# Shaping a minibinder for a GATA-type domain protein

The target is a GATA-type domain-containing protein from Phocaeicola massiliensis, possibly a single domain of it.

Target sequence: MKTTDEIIDIMHSSESSDNAVLWAGSKFDALSKEEVKSLYQRGKISLEELENHPAFEKMAGDICPKNCPKCGQALAIVKVWGEWNYYLCESCKSAFNYKGLELNPKDKQRISSNLKLV

Starting 73-residue binder: GISISELRDIIRVVTREIPGLEGEPDVSIVVELVRDFDGEENFVVRVRAANPDIPPTIMIINVERFRAYVASN

The predicted pose of the binder on its target:
Amino acid sequence: MKTTDEIIDIMHSSESSDNAVLWAGSKFDALSKEEVKSLYQRGKISLEELENHPAFEKMAGDICPKNCPKCGQALAIVKVWGEWNYYLCESCKSAFNYKGLELNPKDKQRISSNLKLV
Amino acid sequence: GISISELRDIIRVVTREIPGLEGEPDVSIVVELVRDFDGEENFVVRVRAANPDIPPTIMIINVERFRAYVASN
């Protein structure tokens, strides 16, 4: 029996066969929202993989709120061309995707490194 | 640097992408070329309008992707 992390490794490996990748993808799609969120927060899957996962709709709202869920201050709108909007709390140094899910450290750094807030 | 023609193309994209910005008389658009942590060059565009219904917006445009887009049009 393969662990969740082993499934992700197979899914991402250029050395895996096409059939192994398809199998790993089906196992990934069956993961719970808690497992998927944990994988994302630990940096094991990309933001795109999180947002395309079947359980994503159950872990996030319809749109990001206007105010930071941690401190209540207004969020800055950060629009990355070709992507959905991001939202940034300058006070808490937190960042959120378009549905209000907090970004992991890597994605937060990608967004905020352009803004002198990192 | 940013060329004059490239700046014009950036302003067109920004104006199209931010709701309510088209036709606003008091808009400040400041464009900066930035290299992010991963080494990618981006245009960082800070947009402010006097109209309080238009929230301040920061737009990040990947330079390589943008130039490919312009070249394909």
């Amino acid at each position: 029996m393969k662990t969740t992390d082993e499934i992700i490794d197979i899914m991402h490996s250029s050395e895996s066969s096409d059939n192994a990748v398809l199998w790993a993808g089906s196992k990934f799609d069956a993961l719970s929202k808690e497992e998927v969120k944990s994988l994302y927060q630990r940096g094991k899957i990309s933001l795109e993989e999180l947002e395309n996962h079947p359980a994503f709709e159950k872990m996030a709202g319809d749109i990001c709120p206007k105010n930071c869920p941690k401190c209540g201050q207004a969020l800055a709108i950060v629009k990355v061309w070709g992507e959905w909007n991001y939202y940034l709390c300058e006070s808490c140094k937190s960042a959120f995707n378009y549905k209000g899910l907090e970004l992991n450290p890597k994605d937060k750094q990608r967004i905020s490194s352009n803004l002198k807030l990192v | 640097g940013i060329s004059i023609s490239e700046l014009r193309d950036i302003i067109r994209v920004v104006t199209r992408e931010i709701p309510g910005l088209e036709g606003e008389p008091d808009v400040s658009i400041v464009v900066e070329l930035v290299r992010d942590f991963d080494g990618e060059e981006n245009f960082v565009v800070r947009v402010r309008a006097a109209n309080p219904d238009i929230p301040p917006t920061i737009m990040i445009i990947n330079v390589e992707r943008f130039r490919a887009y312009v070249a394909s049009n």

The target's site comprises a strand from Ala76 to Val80, the adjoining Trp81, nearby Glu90, and a helix and tail spanning Gln109 to Val118. The binder's third strand pairs with the target strand through backbone hydrogen bonds.

Structures and outcomes alike are computed, not measured, with each effect coming from a comparison of predicted interfaces. Every design is made from, and judged against, the parent sequence, meaning the best so far. Replacements are always in the binder, and the residues they touch are the target's.

## 1. R46E/P56G/I60V/R65N

Binder Ile60, in the third strand, rests against target Val78, Val80 and Asn114. Arg46, Pro56 and Arg65 only graze Leu115, Ile77 and Trp81, respectively. The modelled interface deteriorates sharply. No reliable placement emerges; the smaller valine may underfill its niche, but any of the replacements could be responsible.

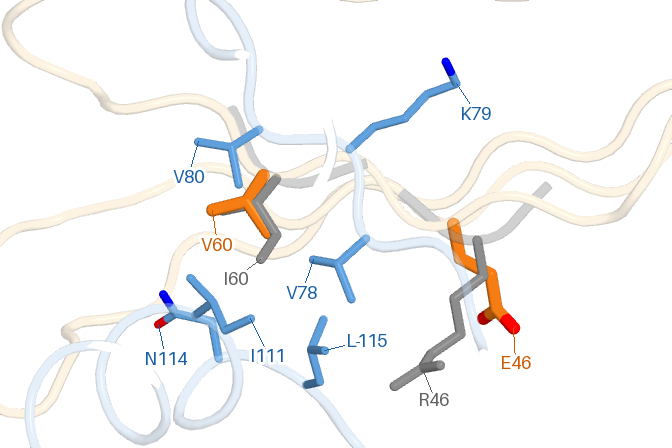
I60V and R46E near target Val78, Val80 and Leu115, with old side chains gray, new ones orange and target residues blue. The close-ups each come from a single predicted structure, whose polar contacts are dashed; only those that persist from model to model count as bonds in the text.

## 2. E32Q/F37K/V44I/I60K

Binder Glu32 forms a salt bridge with target Lys116, Phe37 hydrogen-bonds to the Ser113 backbone region, and Val44 and Ile60 touch Asn114. This design is far less likely to bind, by the model. The binder shifts and the salt bridge disappears. Its Lys60 keeps the strand pairing but leaves target Val78 and Val80 for hydrogen bonds with Arg110 and Ser113, plausibly a poor exchange for nonpolar burial.

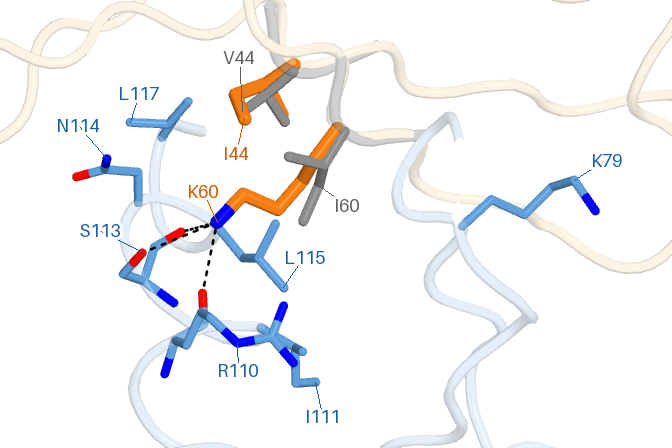
I60K and V44I beside target Arg110, Ser113, Asn114 and Leu115.

## 3. I18L/M59R/I60L/R65L

Binder Met59 lies against target Lys79 and Trp81, and Ile60 against the two valines; Ile18 and Arg65 make only glancing contact. The set is predicted to be very harmful. The model cannot settle on a complex. Arginine beside target Lys79 may be repelled, and leucine favors strands less than isoleucine does.

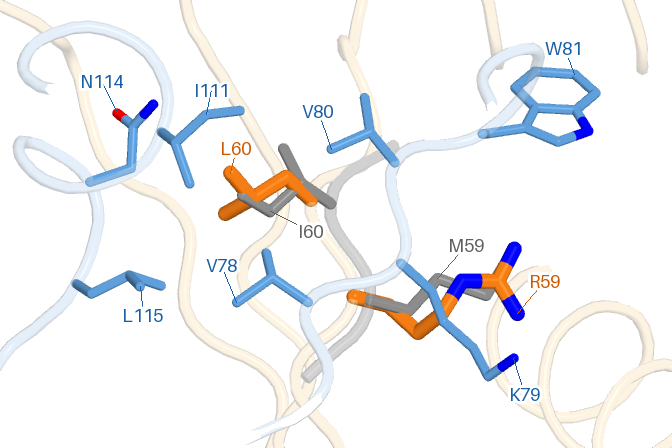
I60L and M59R near target Val78, Lys79, Val80 and Trp81.

## 4. E17R/S28I/F37D/Y69L

Glu17 and Tyr69, on the binder's two helices, both meet target Trp81. Phe37 bonds to Ser113, while Ser28 has no lasting contact. Binding becomes much less likely, by the model. With no dependable complex to inspect, disturbed packing around the tryptophan is only a guess.

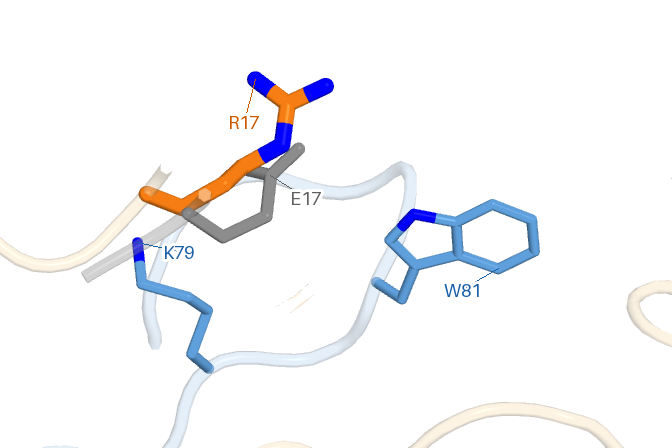
E17R, overlaid on the parent's pose, near target Lys79 and Trp81.

## 5. E32N/D36W/I61V/R65A

Binder Glu32 pairs with target Lys116, Asp36 brushes Ser113 and Asn114, and Ile61 and, faintly, Arg65 touch Trp81. A large deterioration of the modelled interface follows. The binder's position is uncertain. Removing a charge partner and trimming side chains around target Trp81 could both contribute.

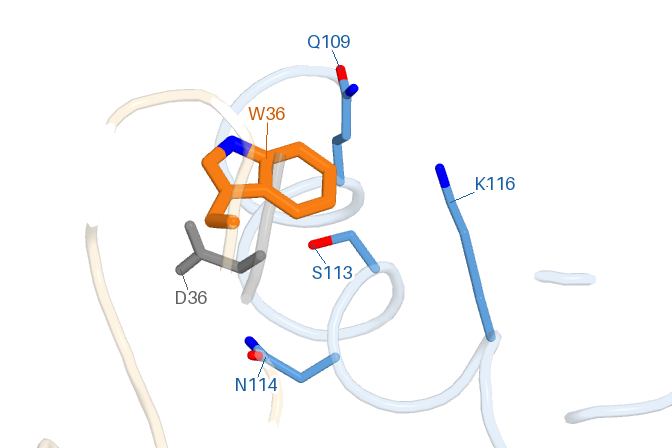
D36W beside target Ser113, Asn114 and Lys116.

## 6. V44F

Val44, in the binder's second strand, sits against target Asn114. This single replacement is predicted to be severely harmful. No convincing complex forms, suggesting that an aromatic ring is too bulky here.

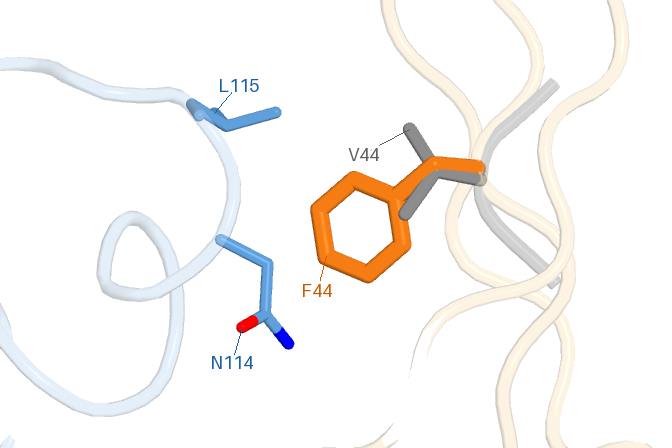
V44F next to target Asn114 and Leu115.

## 7. P55E/R65L/F66Y/Y69E

Binder loop residue Pro55 touches target Ile77, while Phe66, Tyr69 and, lightly, Arg65 flank Trp81. The modelled interface deteriorates. Binder Glu55 gains a salt bridge with target Lys66, but binder Met59 loses Trp81. An exposed ion pair may be worth little, and glutamate at 69 probably covers the tryptophan less well than tyrosine.

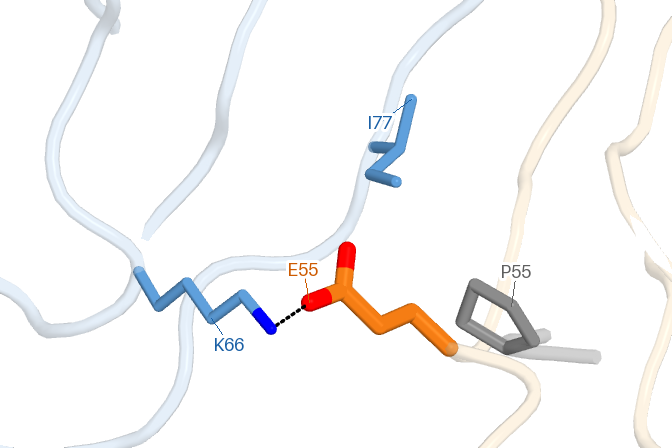
P55E with target Lys66 and Ile77.

## 8. D38K/I58Y/M59Y/I61W

In the binder's third strand, Ile58 touches target Leu115, Met59 touches Lys79 and Trp81, and Ile61 touches Trp81. Asp38 has no stable partner. The modelled interface improves, and this design becomes the parent sequence.

Binder Tyr58 keeps the backbone pairing, spreads across target Ala76, Val78, Glu90 and Leu115, and hydrogen-bonds to Glu90. Binder Tyr59 lies along Lys79, and Trp61 meets Trp81. Broader aromatic coverage probably helps, though the credit is shared.

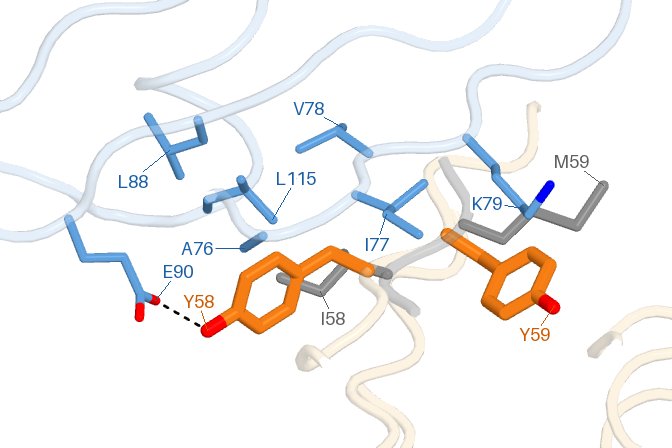
I58Y and M59Y among target Ala76, Val78, Lys79, Glu90 and Leu115.

## 9. V34L/F37Y/Y58Q/I60E

Binder Val34 touches target Asn114, and Phe37 now leans on Gln109 and Arg110. Tyr58 and Ile60 both cover Val78 and Leu115. The model rates this design far less likely to bind. It finds no trustworthy arrangement, perhaps because two polar side chains now face a largely nonpolar patch.

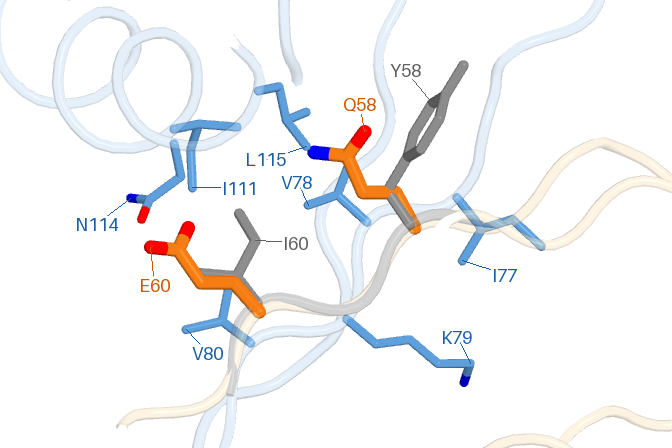
I60E and Y58Q, overlaid on the parent's pose, near target Val78, Val80 and Leu115.

## 10. F37I

Binder Phe37 reaches from a loop to target Gln109 and Arg110. The replacement is predicted to be harmless but no help, so the parent sequence stays. Isoleucine merely brushes Ser113, implying that the ring's contacts contribute little.

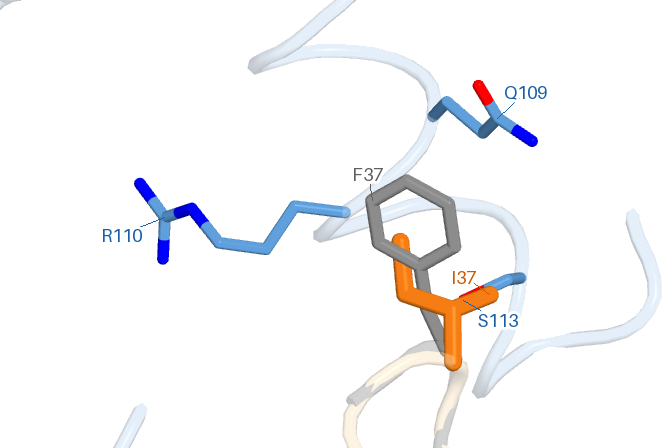
F37I near target Gln109, Arg110 and Ser113.

## 11. Y58F

Binder Tyr58 offers the target both a ring and a hydroxyl bonded to Glu90. The modelled interface is essentially unchanged, and tyrosine is retained. Phenylalanine loses the hydrogen bond but contacts target Ala76, Leu88, Glu90 and Leu115, so the ring appears to matter more than the hydroxyl.

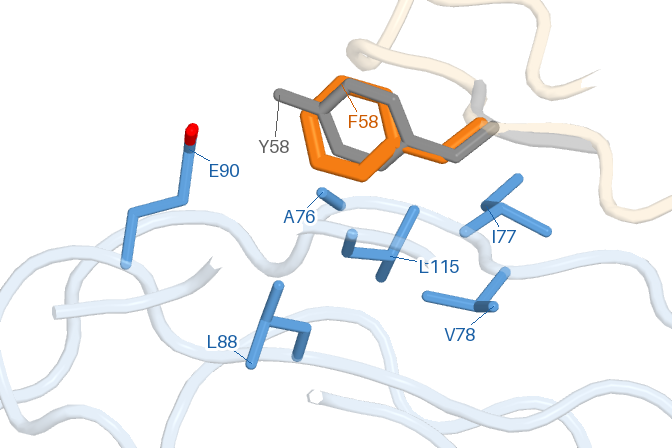
Y58F among target Ala76, Leu88, Glu90 and Leu115.

## 12. F37W/Y59R/I60L/R65N

Binder Phe37 contacts the target helix, Tyr59 meets Lys79, Ile60 covers Val78 and Val80, and Arg65 now rests on Trp81. Together the replacements are predicted to do major harm. The placement is unresolved, as in design 3, which also carries Arg59 and Leu60. That casts suspicion on the pair without isolating either.

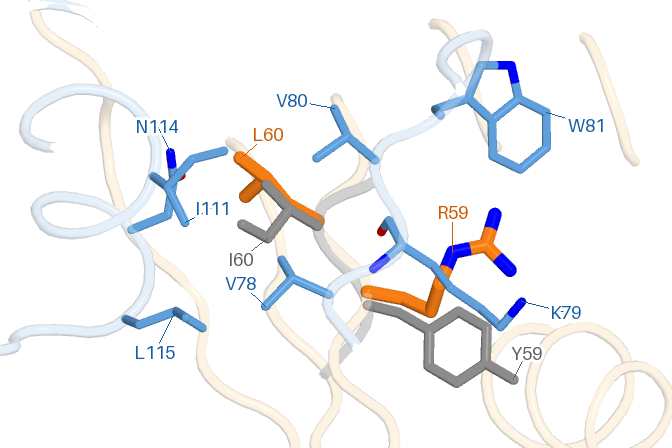
I60L and Y59R, overlaid on the parent's pose, near target Val78, Lys79 and Val80.

## 13. P56D

Binder Pro56, just before the third strand, touches target Ala76 and shares a backbone hydrogen bond with Ile77. This design is less likely to bind, by the model. Aspartate keeps that bond but loses Ala76 and sits close to target Glu90, where like charges probably repel.

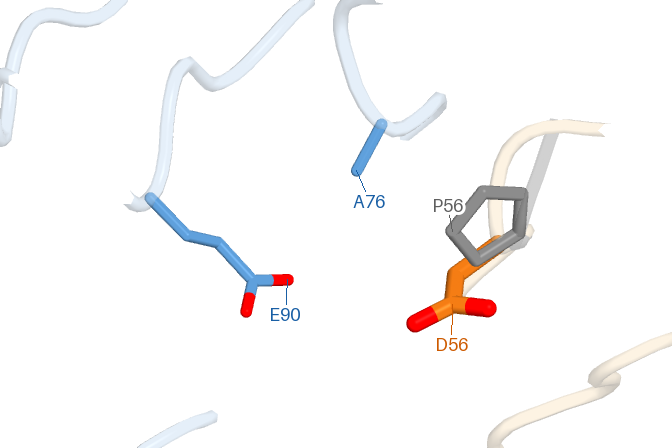
P56D beside target Ala76 and Glu90.

## 14. N42H/Y58H/Y59I/F66M

Binder Asn42 hydrogen-bonds to target Asn114, Tyr58 spans Ala76 to Leu115, Tyr59 meets Lys79, and Phe66 meets Trp81. The modelled interface deteriorates greatly. Binder His58 still bonds to Glu90 but covers less surface, and Met66 leaves Trp81. Target Asn114 loses its hydrogen bond and its contacts with binder Val34 and Val44. These losses likely add up.

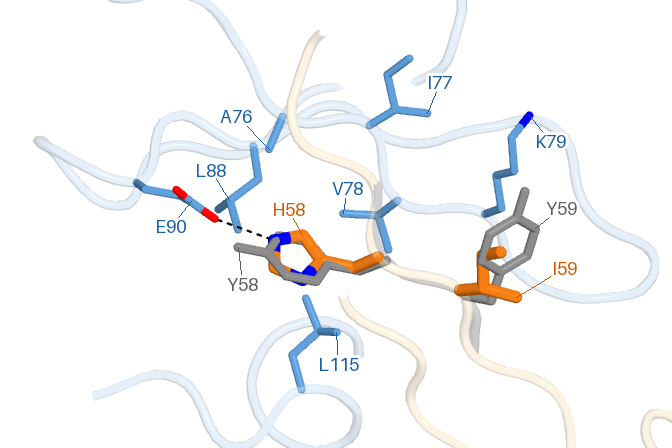
Y58H and Y59I near target Lys79, Glu90 and Leu115.

## 15. P19E/V30L/P56R/T57I

Binder Pro56 touches target Ala76, and Thr57 touches Ile77 and Lys79; Pro19 and Val30 make no persistent contact. The combination is predicted to be helpful and becomes the parent sequence. Binder Arg56 forms a salt bridge with target Glu90, while Ile57 keeps threonine's partners. Given design 13, complementary charge is an appealing explanation, although arginine is not tested alone.

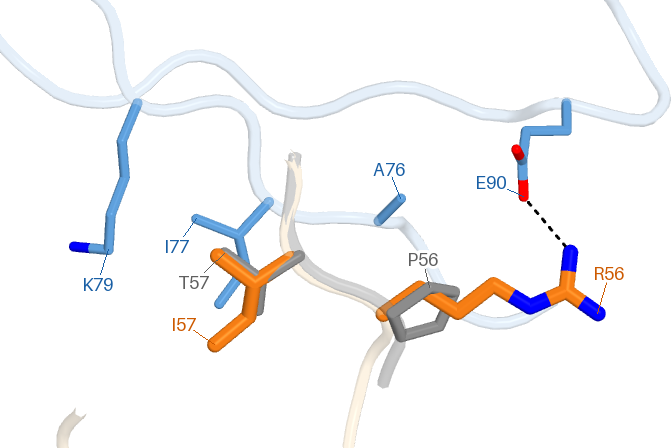
P56R and T57I with target Ile77, Lys79 and Glu90.

## 16. V44H

Binder Val44 still nestles against target Asn114. By the model, binding is much less likely with histidine. The ring touches Asn114, but that residue loses its hydrogen bond to binder Asn42 and its contact with Ile60. As with phenylalanine, extra bulk seems to disrupt a close fit.

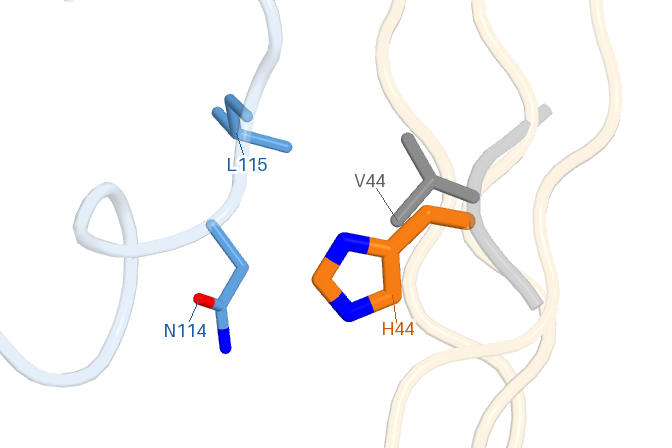
V44H against target Asn114 and Leu115.

## 17. R46Y

Arg46, in the binder's second strand, only skims target Asn114 and Leu115. The modelled interface improves, giving a new parent sequence. Tyrosine lies against target Leu115, Leu117 and Val118 and hydrogen-bonds to the backbone of Lys116 and Leu117. Binder Leu30 also gains Leu117, while Glu32 loses its salt bridge. A ring probably suits this greasy tail better than a charged group does.

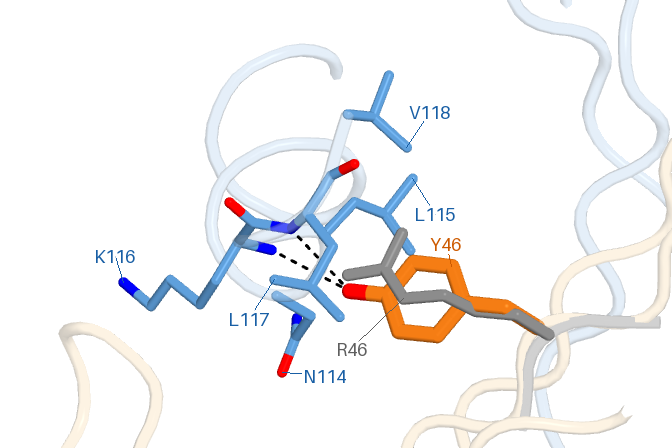
R46Y along target Leu115, Lys116, Leu117 and Val118.

## 18. P25K/R56P/Y58I/Y59M

Binder Arg56 and Tyr58 both engage target Glu90, Tyr59 lies along Lys79, and Pro25 has no regular contact. Here the predicted harm is large. With positions 56, 58 and 59 back to their starting residues, both bonds to Glu90 vanish and the hold on the target's tail loosens. These contacts may support one another.

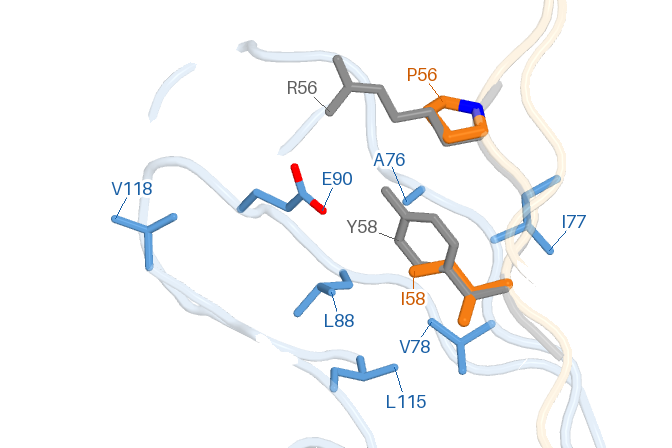
Y58I and R56P near target Ala76, Val78, Glu90 and Leu115.

## What the target wants

The best binder is design 17, which carries D38K/I58Y/M59Y/I61W, P19E/V30L/P56R/T57I and R46Y. Its interface is confidently modelled and far better than the starting one.

Final sequence: GISISELRDIIRVVTREIEGLEGEPDVSILVELVRDFKGEENFVVYVRAANPDIPRIYYIWNVERFRAYVASN

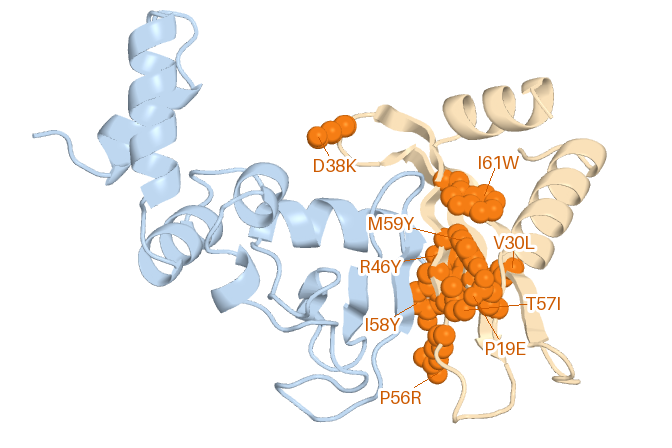
The final complex, with the target pale blue, the binder pale orange and side chains that differ from the start as orange spheres.

The predictions favor a binder strand paired with target Ile77, Lys79 and Trp81. Binder position 58 suits tyrosine or phenylalanine, and position 60 is best left as isoleucine over target Val78 and Val80, although its alternatives are only tried in combinations. The favored design surrounds target Trp81 with binder Trp61, Phe66 and Tyr69, and lays Tyr59 along target Lys79.

The model also favors tyrosine at binder position 46 against the target's nonpolar tail, compact Val44 with Asn42 beside target Asn114, and probably a positive residue at 56 facing target Glu90. Binder position 37 tolerates isoleucine. The predictions argue against rings at 44, negative charge at 56 and, more tentatively, polar side chains at 58 and 60 or arginine at 59.